# Minibinder design against a GNAT family acetyltransferase

The target was an N-acetylglutamate synthase-like GNAT family acetyltransferase from Arthrobacter.

Target sequence: MTTIRESRPSDMPGLAALRAAWAAEQESALQGDPAFEAAFRDWMEANPRKFFVADHDGELVGMLNLMIFERMPKPGTETSCWVYLGNAYVLPDFRNGGIGGRLVEASIGFSQSIKAVRIVLSPSAESRDFYARLGFRSAGELNLLRL

Starting binder sequence: SRREEAIEALRVVIGFLELFLEDGDEDYLEDALAMLEAAQNNFQDDPDKYESVKAIIQLLRDKVFDNGGEPPSPEGVRSVIEFARSIVDEYARR

This is the structural model for those sequences.
């Protein structure tokens, strides 16, 4: 059973493991780094983000994160924010079962709940069609979904 | 990789600047600056990328936001895009 949910503090090791798996997939000769989990924790503390995870029977098999950009308030204008969706990854054995779509759908729901005006991302060539099916439109080098 | 992170951030910045050229909506200029500032913070441990982002921020402020008291110009924005693209192209050649 795979559940899509917001991350918890206890998920930090699983998130670091997903990041390491992603890096290893991109560089097949990549060696393990015993200091990586601590470095990932330090990065998370310096770079606050909203993480969504795919939890398969207690194991994290997918993730993404959101950066929330609040615009500076301006007199006479309603305050607003927008969201950048990044670092989406699903383990190879769990791809093509809808987990990626479910992660993005959870992100859209969250973004709507905070009244974000748009979601922005930078798709890979391989993911363009995936995001297009979820309603994202191209805008030059970026994709966006106006909310 | 840190290089891929920089490319991604700069492409988003370029995208916002291009949206400004299409719509004239100055909010996109602020969005580009916000993304640059987030990227700069993300690269505090990588001096090369930190300085590249800082240079783009400085150019954006000088050519677009501080434009002699005049509204942002398409020419100023295109100058920032050209500079940012040169950095993206440099990183992408590896």
């Amino acid at each position: 059973m795979t559940t899509i949910r917001e991350s918890r503090p206890s998920d930090m090791p699983g998130l670091a493991a997903l990041r390491a798996a992603w890096a290893a997939e991109q560089e097949s000769a990549l060696q393990g780094d015993p200091a990586f989990e601590a470095a990932f924790r330090d990065w998370m503390e310096a770079n606050p983000r909203k993480f969504f995870v795919a939890d398969h029977d207690g194991e994290l098999v997918g993730m993404l994160n959101l950066m929330i950009f609040e615009r500076m308030p301006k007199p006479g204008t309603e305050t607003s924010c927008w969201v950048y969706l990044g670092n989406a990854y699903v383990l190879p054995d769990f791809r093509n079962g809808g987990i990626g779509g479910r992660l993005v759908e959870a992100s859209i729901g969250f973004s709507q709940s905070i009244k974000a005006v748009r979601i922005v991302l930078s798709p890979s060539a391989e993911s363009r069609d995936f995001y297009a099916r979820l309603g994202f439109r191209s805008a030059g080098e970026l994709n966006l979904l106006r909310l | 990789s840190r290089r891929e992170e920089a490319i991604e951030a700069l492409r988003v910045v370029i995208g916002f600047l291009e949206l400004f050229l299409e719509d004239g909506d100055e909010d996109y200029l602020e969005d580009a600056l916000a993304m640059l500032e987030a990227a700069q913070n993300n690269f505090q441990d990588d001096p090369d990328k930190y300085e590249s982002v800082k240079a783009i921020i400085q150019l954006l402020r000088d050519k677009v936001f501080d434009n002699g008291g005049e509204p942002p110009s398409p020419e100023g924005v295109r100058s920032v895009i050209e500079f940012a693209r040169s950095i993206v192209d440099e990183y992408a050649r590896r």

Nothing was measured in a lab; structures and outcomes alike were computed predictions.

## The binder's helices and the target's sheet

The first variant changed binder glutamate 5 to arginine and valine 12 to leucine, both in helix 1. Glu5 had grazed target Arg19, and Val12 had packed against target Tyr84. Compared with the starting design, the initial baseline, its predicted binding was worse. No reliable pose emerged, leaving charge repulsion near Arg19 and a poorly fitting leucine as possible causes.

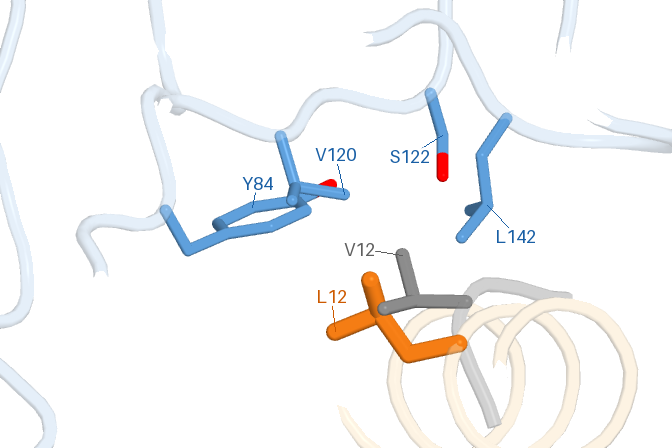
Binder valine 12 to leucine near target Tyr84, Val120, Ser122 and Leu142, with the old side chain gray, the new one orange and target residues blue. Only one of the repeated predictions is pictured each time, with dashes for its possible hydrogen bonds; only those that persist from model to model count as bonds in the text.

Binder valine 12 to isoleucine was paired with alanine 34 to lysine in helix 2. The old residues had rested on target Tyr84 and Phe69, respectively. According to the model, the pair likely diminished binding. The binder could not be placed with confidence; either larger side chain may have crowded its aromatic neighbor.

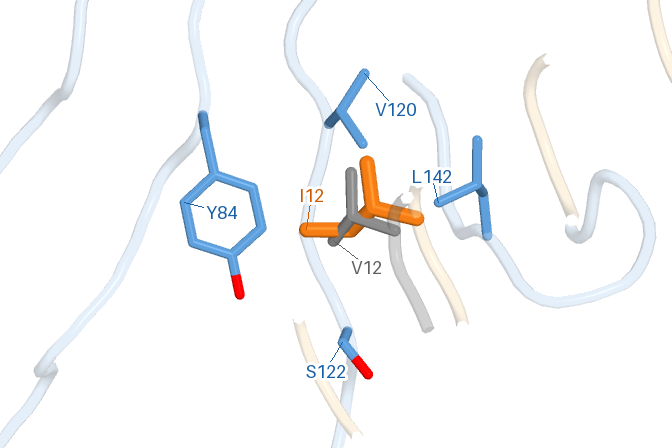
Binder valine 12 to isoleucine near target Tyr84, Val120, Ser122 and Leu142.

Another variant changed binder phenylalanine 16 to methionine, alanine 34 to glutamate and alanine 38 to glycine. Phe16 had packed against target Trp82 and Val120, and both alanines against target Phe69. The combination seemed unfavorable to predicted binding, and the pose was uncertain. Losing a ring, putting charge on a nonpolar surface and loosening a helix with glycine could each have contributed.

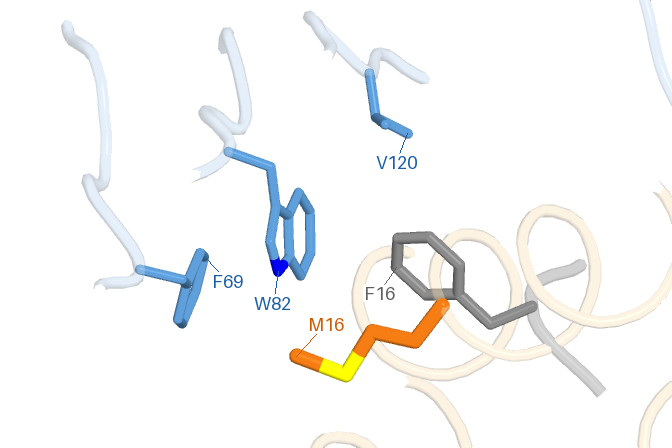
Binder phenylalanine 16 to methionine near target Phe69, Trp82 and Val120.

Binder valine 12 to leucine returned alongside aspartate 31 to tyrosine. Val12 had touched target Tyr84, while Asp31, in helix 2, had formed salt bridges with target Arg71 and Arg118 and both hydrogen-bonded and packed with Trp82. The modelled hold on the target was looser than the baseline's, with no dependable pose. Tyrosine cannot supply aspartate's negative charge, although the leucine may have shared the blame.

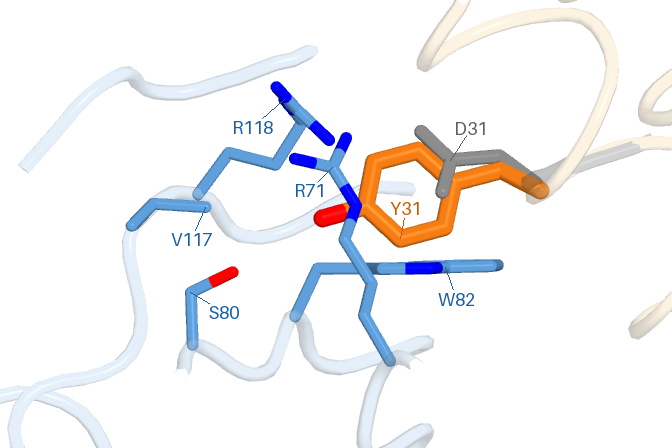
Binder aspartate 31 to tyrosine, overlaid on the earlier design's pose, near target Arg71, Trp82 and Arg118.

Binder glutamate 8 to lysine came with phenylalanine 16 to serine. Glu8 had hydrogen-bonded and packed with target Tyr84, and Phe16 had lain against target Trp82 and Val120. Predicted binding was judged worse, and no convincing arrangement appeared. Serine probably left a nonpolar patch uncovered, but the charge reversal's effect could not be separated.

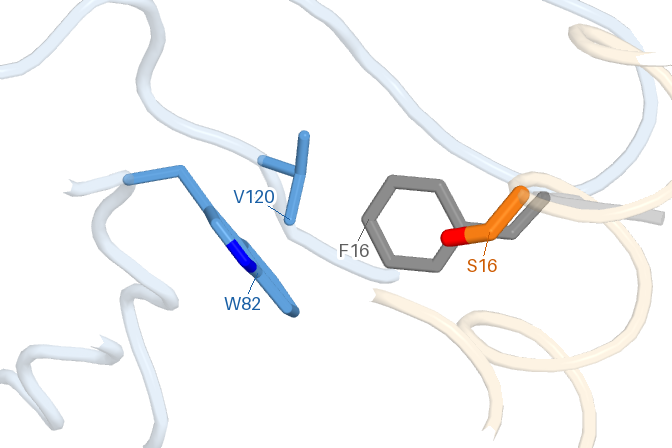
Binder phenylalanine 16 to serine near target Trp82 and Val120.

## Positions along helix 1

Binder glutamate 4 to methionine altered a residue that had only brushed target Gln26. The model suggested that this likely weakened binding, and gave no trustworthy pose. So light a contact did not explain the loss, though a polar side chain may suit this spot better.

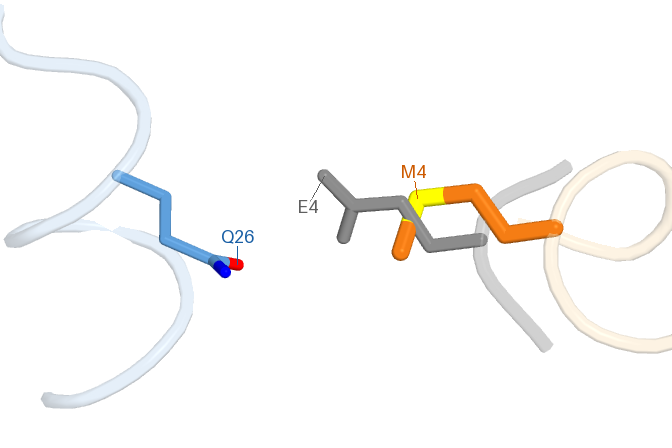
Binder glutamate 4 to methionine beside target Gln26.

Binder phenylalanine 16 to tyrosine added a hydroxyl to the ring lying against target Trp82 and Val120. The mutation appeared favorable to predicted binding and became the baseline. Tyr16 packed against target Trp82 and Leu142 and hydrogen-bonded to Arg118, so it probably helped by keeping aromatic packing while reaching a polar partner. Elsewhere, binder Ile14 and Glu18 gained contacts with target Glu141, and binder Met35 with Trp82. Binder Glu8 and Tyr28 lost their respective hydrogen bonds to target Tyr84 and Arg146.

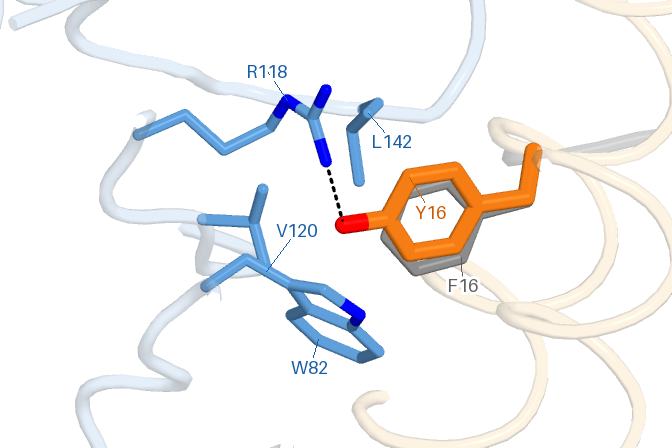
Binder phenylalanine 16 to tyrosine near target Trp82, Arg118, Val120 and Leu142.

Binder glutamate 8 to alanine was combined with aspartate 23 to glutamate. Glu8 now lay against target Ser122, while Asp23 had no stable contact. The variant's predicted hold was firmer than the baseline's, and both mutations were kept. Ala8 only skimmed target Tyr84 and Ser122, and Glu23 just reached target Arg146. Removing a charge from the interface or extending one toward an arginine might have helped, but neither was tested alone.

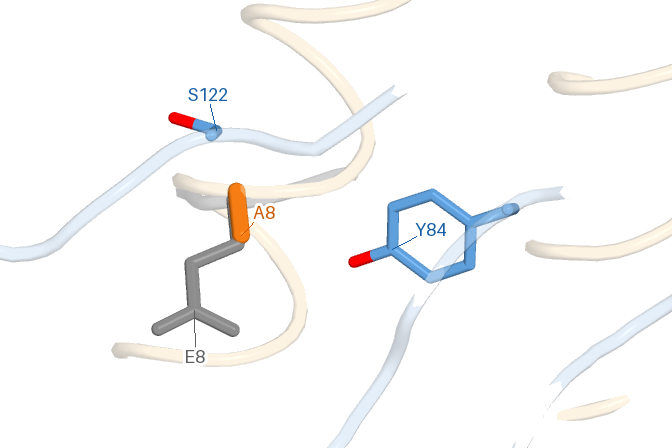
Binder glutamate 8 to alanine near target Tyr84 and Ser122.

## The end of helix 2 and its neighbors

One variant changed binder arginine 2 to glutamate, alanine 9 to methionine and asparagine 42 to glutamine. Arg2 had no lasting contact, Ala9 had grazed target Tyr84, and Asn42 had hydrogen-bonded to target Trp43. Its computed binding was judged better, making it the baseline. Met9 packed against Tyr84, Gln42 hydrogen-bonded to target Arg49, and Glu2 stayed clear of the target. The longer reach at positions 9 and 42 plausibly helped, though the credit could not be divided.

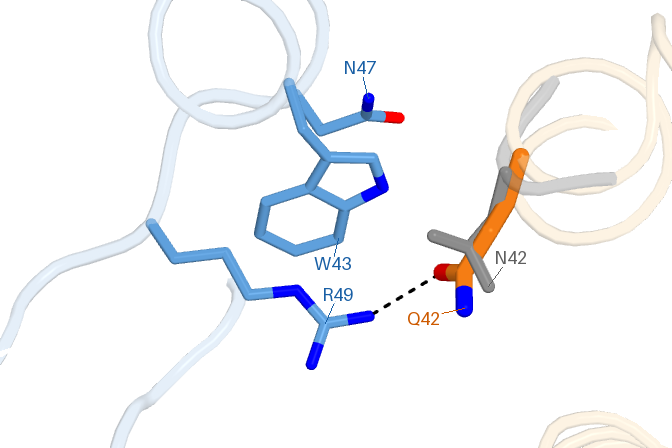
Binder asparagine 42 to glutamine near target Trp43, Asn47 and Arg49.

Binder asparagine 41 to histidine was joined by glutamine 44 to arginine in the following loop. Asn41 had brushed target Ala46 and Asn47, and Gln44 had no steady partner. The model indicated that the pair likely enhanced binding, and both were carried forward. His41 hydrogen-bonded to the backbone of Ala46, while Arg44 lightly touched Ala46 and Asn47. The new hydrogen bond was a plausible, unproven source of the gain.

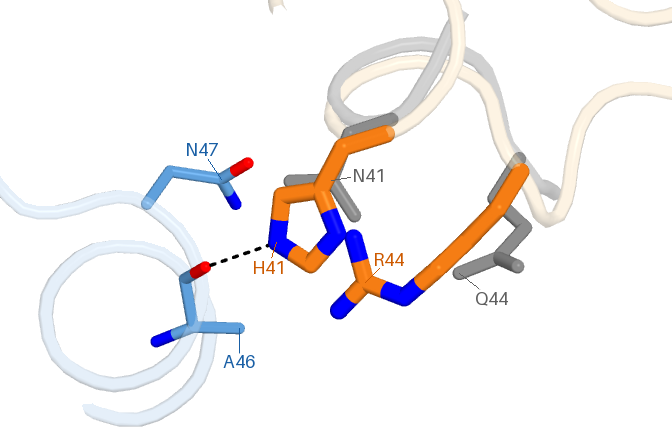
Binder asparagine 41 to histidine and glutamine 44 to arginine beside target Ala46 and Asn47.

## Around target Arg49, Arg71 and Glu141

Binder glutamate 5 to tyrosine accompanied methionine 9 to tryptophan. In this baseline, Glu5 formed a salt bridge with target Arg49, and Met9 only lightly touched target Met67 and Tyr84. The pair seemed detrimental to predicted binding. Trp9 packed against both residues, but Tyr5 merely grazed target Asn87. Binder Tyr28 regained its bond to target Arg146, while binder Leu19 and Gln42 lost packing against target Leu142 and Trp43, respectively. The lost salt bridge and packing may have outweighed the additions.

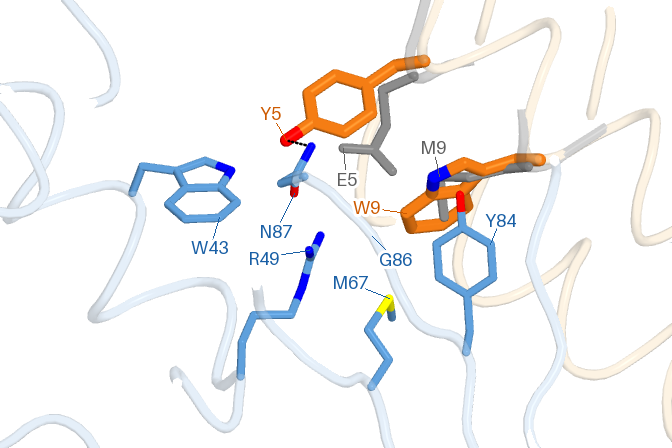
Binder glutamate 5 to tyrosine and methionine 9 to tryptophan near target Arg49, Met67, Tyr84 and Asn87.

Binder arginine 11 to lysine was tried with aspartate 27 to glutamate. Arg11 had formed a salt bridge with target Glu141; Asp27 had bridged to target Arg71 and Lys74 and packed against Arg71. The modelled hold was neither firmer nor looser, so the baseline stood. Lys11 packed against Glu141 without a salt bridge, and Glu27 kept the aspartate's contacts. Preserving both charges probably made the swaps tolerable.

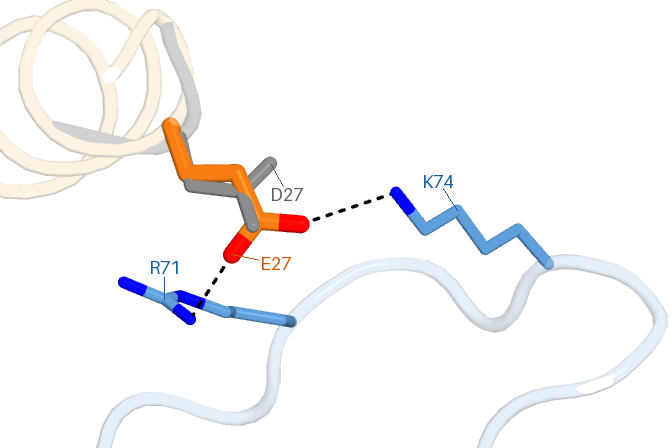
Binder aspartate 27 to glutamate beside target Arg71 and Lys74.

A further variant changed binder glutamate 5 to asparagine, arginine 11 to lysine and glycine 15 to valine. Glu5 had paired with target Arg49 and Arg11 with target Glu141, while Gly15 had skimmed Glu141 and Leu142. Predicted binding was worse than the baseline's. Asn5 only brushed target Asn87, Lys11 retained the salt bridge, and Val15 packed against target Ala139 and Leu142. Binder Met9, Val12 and Tyr28 gained packing, but binder Glu4, Ile14 and Tyr16 lost contacts with target Gln26, Glu141 and Leu142, respectively. Losing the Arg49 bridge, or valine displacing its neighbors, could have explained the decline.

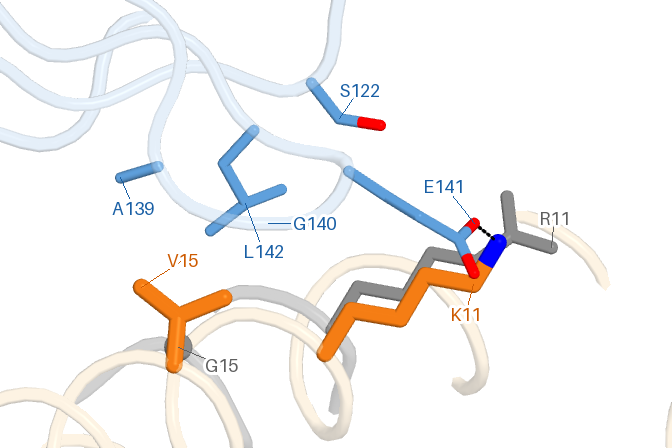
Binder glycine 15 to valine and arginine 11 to lysine near target Ala139, Glu141 and Leu142.

## The rim and the loops

Binder glutamate 4 to glutamine came with glutamate 70 to lysine. Glu4 had hydrogen-bonded to target Gln26, while Glu70, in a loop, had no stable contact. By the model's account, the pair likely had no effect on binding, and it was not kept. Gln4 only grazed Gln26 and Lys70 stayed away, suggesting that the hydrogen bond was dispensable with a polar replacement.

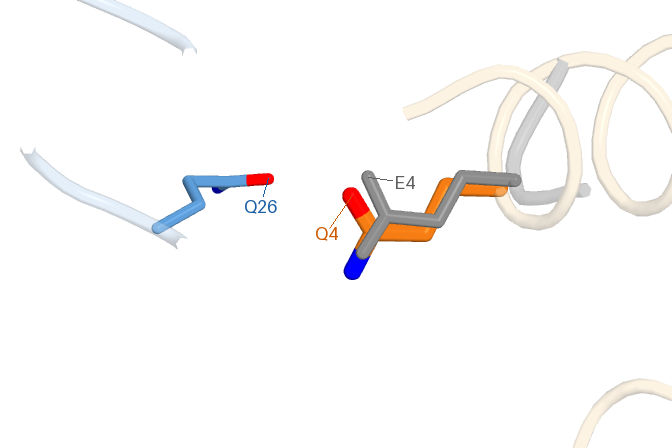
Binder glutamate 4 to glutamine beside target Gln26.

Binder aspartate 46 to asparagine altered a loop residue with no steady target partner. It appeared inconsequential for predicted binding, and the baseline remained. Asn46 also made no lasting contact, which presumably explained why the charge mattered so little.

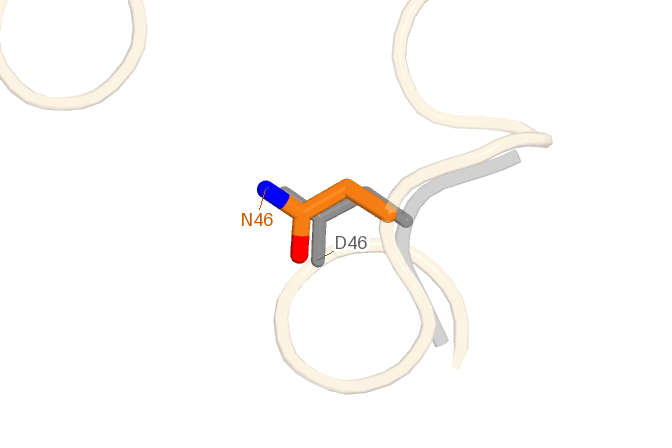
Binder aspartate 46 to asparagine, with no target residue close enough to draw.

## Helix 2 against target Trp82 and its basic neighbors

Binder serine 1 to aspartate, aspartate 31 to asparagine and methionine 35 to isoleucine were made together. Ser1 had brushed target Arg19 and Gln26, Asp31 had engaged target Arg71, Arg118 and Trp82, and Met35 had packed against target Phe69, Trp82 and Tyr84. The predicted hold was far looser than the baseline's.

Asp1 touched as lightly as serine had. Asn31 kept the Trp82 contacts but lost the salt bridges, and Ile35 no longer reached Trp82. Binder Met9 gained packing on target Met67, but binder Tyr16 lost its bond to Arg118, and binder Asp27 and Gln42 lost packing. Because asparagine resembles aspartate in shape, the missing charge was a leading suspect, alongside the branched isoleucine.

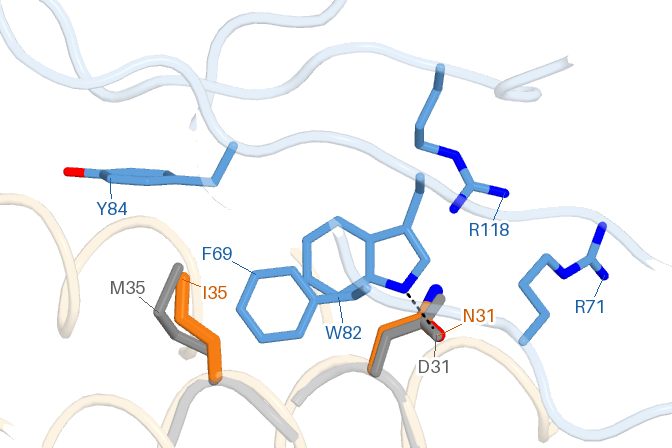
Binder aspartate 31 to asparagine and methionine 35 to isoleucine near target Phe69, Arg71, Trp82, Tyr84 and Arg118.

Another variant changed binder glycine 15 to glutamate, aspartate 31 to alanine and histidine 41 to phenylalanine. Gly15 had grazed target Glu141 and Leu142, Asp31 had held target Arg71, Arg118 and Trp82, and His41 had bonded to the backbone of target Ala46. Computed binding was judged far worse, and no credible pose was found. Alanine and phenylalanine cannot make those polar contacts, and Glu15 may have repelled Glu141.

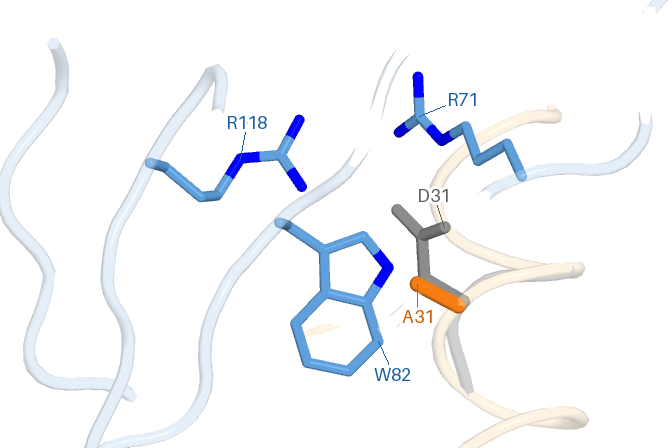
Binder aspartate 31 to alanine, overlaid on the earlier design's pose, near target Arg71, Trp82 and Arg118.

Binder aspartate 27 to glutamate returned with alanine 84 to valine in helix 4. Asp27 had paired with target Arg71 and Lys74, while Ala84 had no steady contact. The model suggested that binding was likely unchanged, and neither mutation was kept. Glu27 preserved the contacts, Val84 stayed clear, and binder Tyr28 gained a hydrogen bond to target Arg146. Either acid apparently served at position 27.

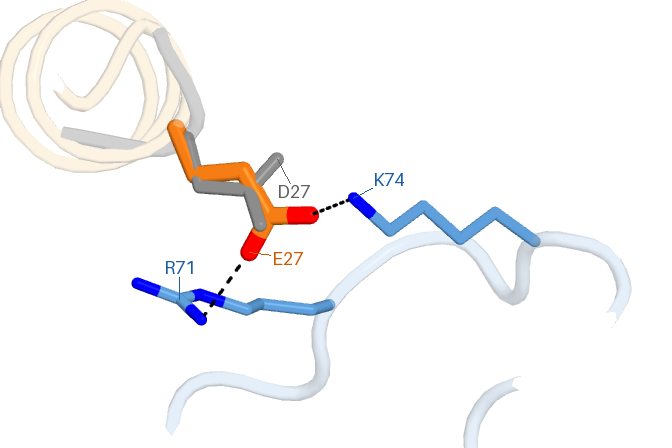
Binder aspartate 27 to glutamate beside target Arg71 and Lys74.

## The interface as a whole

The best design was the baseline reached with His41 and Arg44, which also carried binder Glu2, Ala8, Met9, Tyr16, Glu23 and Gln42. Its predicted binding was far better than the starting design's, and its interface was modelled with confidence.

Final binder sequence: SEREEAIAMLRVVIGYLELFLEEGDEDYLEDALAMLEAAQHQFRDDPDKYESVKAIIQLLRDKVFDNGGEPPSPEGVRSVIEFARSIVDEYARR

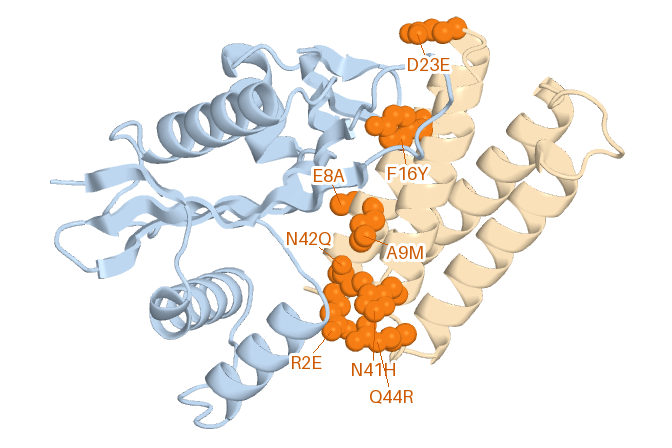
The final complex, with the target pale blue, the binder pale orange and side chains that differ from the start as orange spheres.

The predictions favored a nonpolar center on the target's sheet. Binder Tyr16, the only gain traced to a single mutation, combined packing on target Trp82 and Leu142 with a hydrogen bond to Arg118. Binder Val12 and Met35 covered target Tyr84, binder Leu19 met Leu142, and the small binder Ala34 and Ala38 lay against target Phe69.

Around that center, they favored complementary charges: binder Asp31 facing target Arg71 and Arg118, either acid at position 27 facing Arg71 and Lys74, Glu5 facing Arg49, and Glu23 facing Arg146. Target Glu141 paired with binder Arg11, where lysine seemed tolerable, and Arg85. At the rim, binder His41 and Gln42 supplied hydrogen bonds to target Ala46 and Arg49.

The predictions disfavored variants that removed the acid at binder position 5 or 31, the ring at 16 or the polar group at 4, and those that enlarged position 12, 15 or 34. Most of these mutations came in combinations, so their individual costs remained uncertain.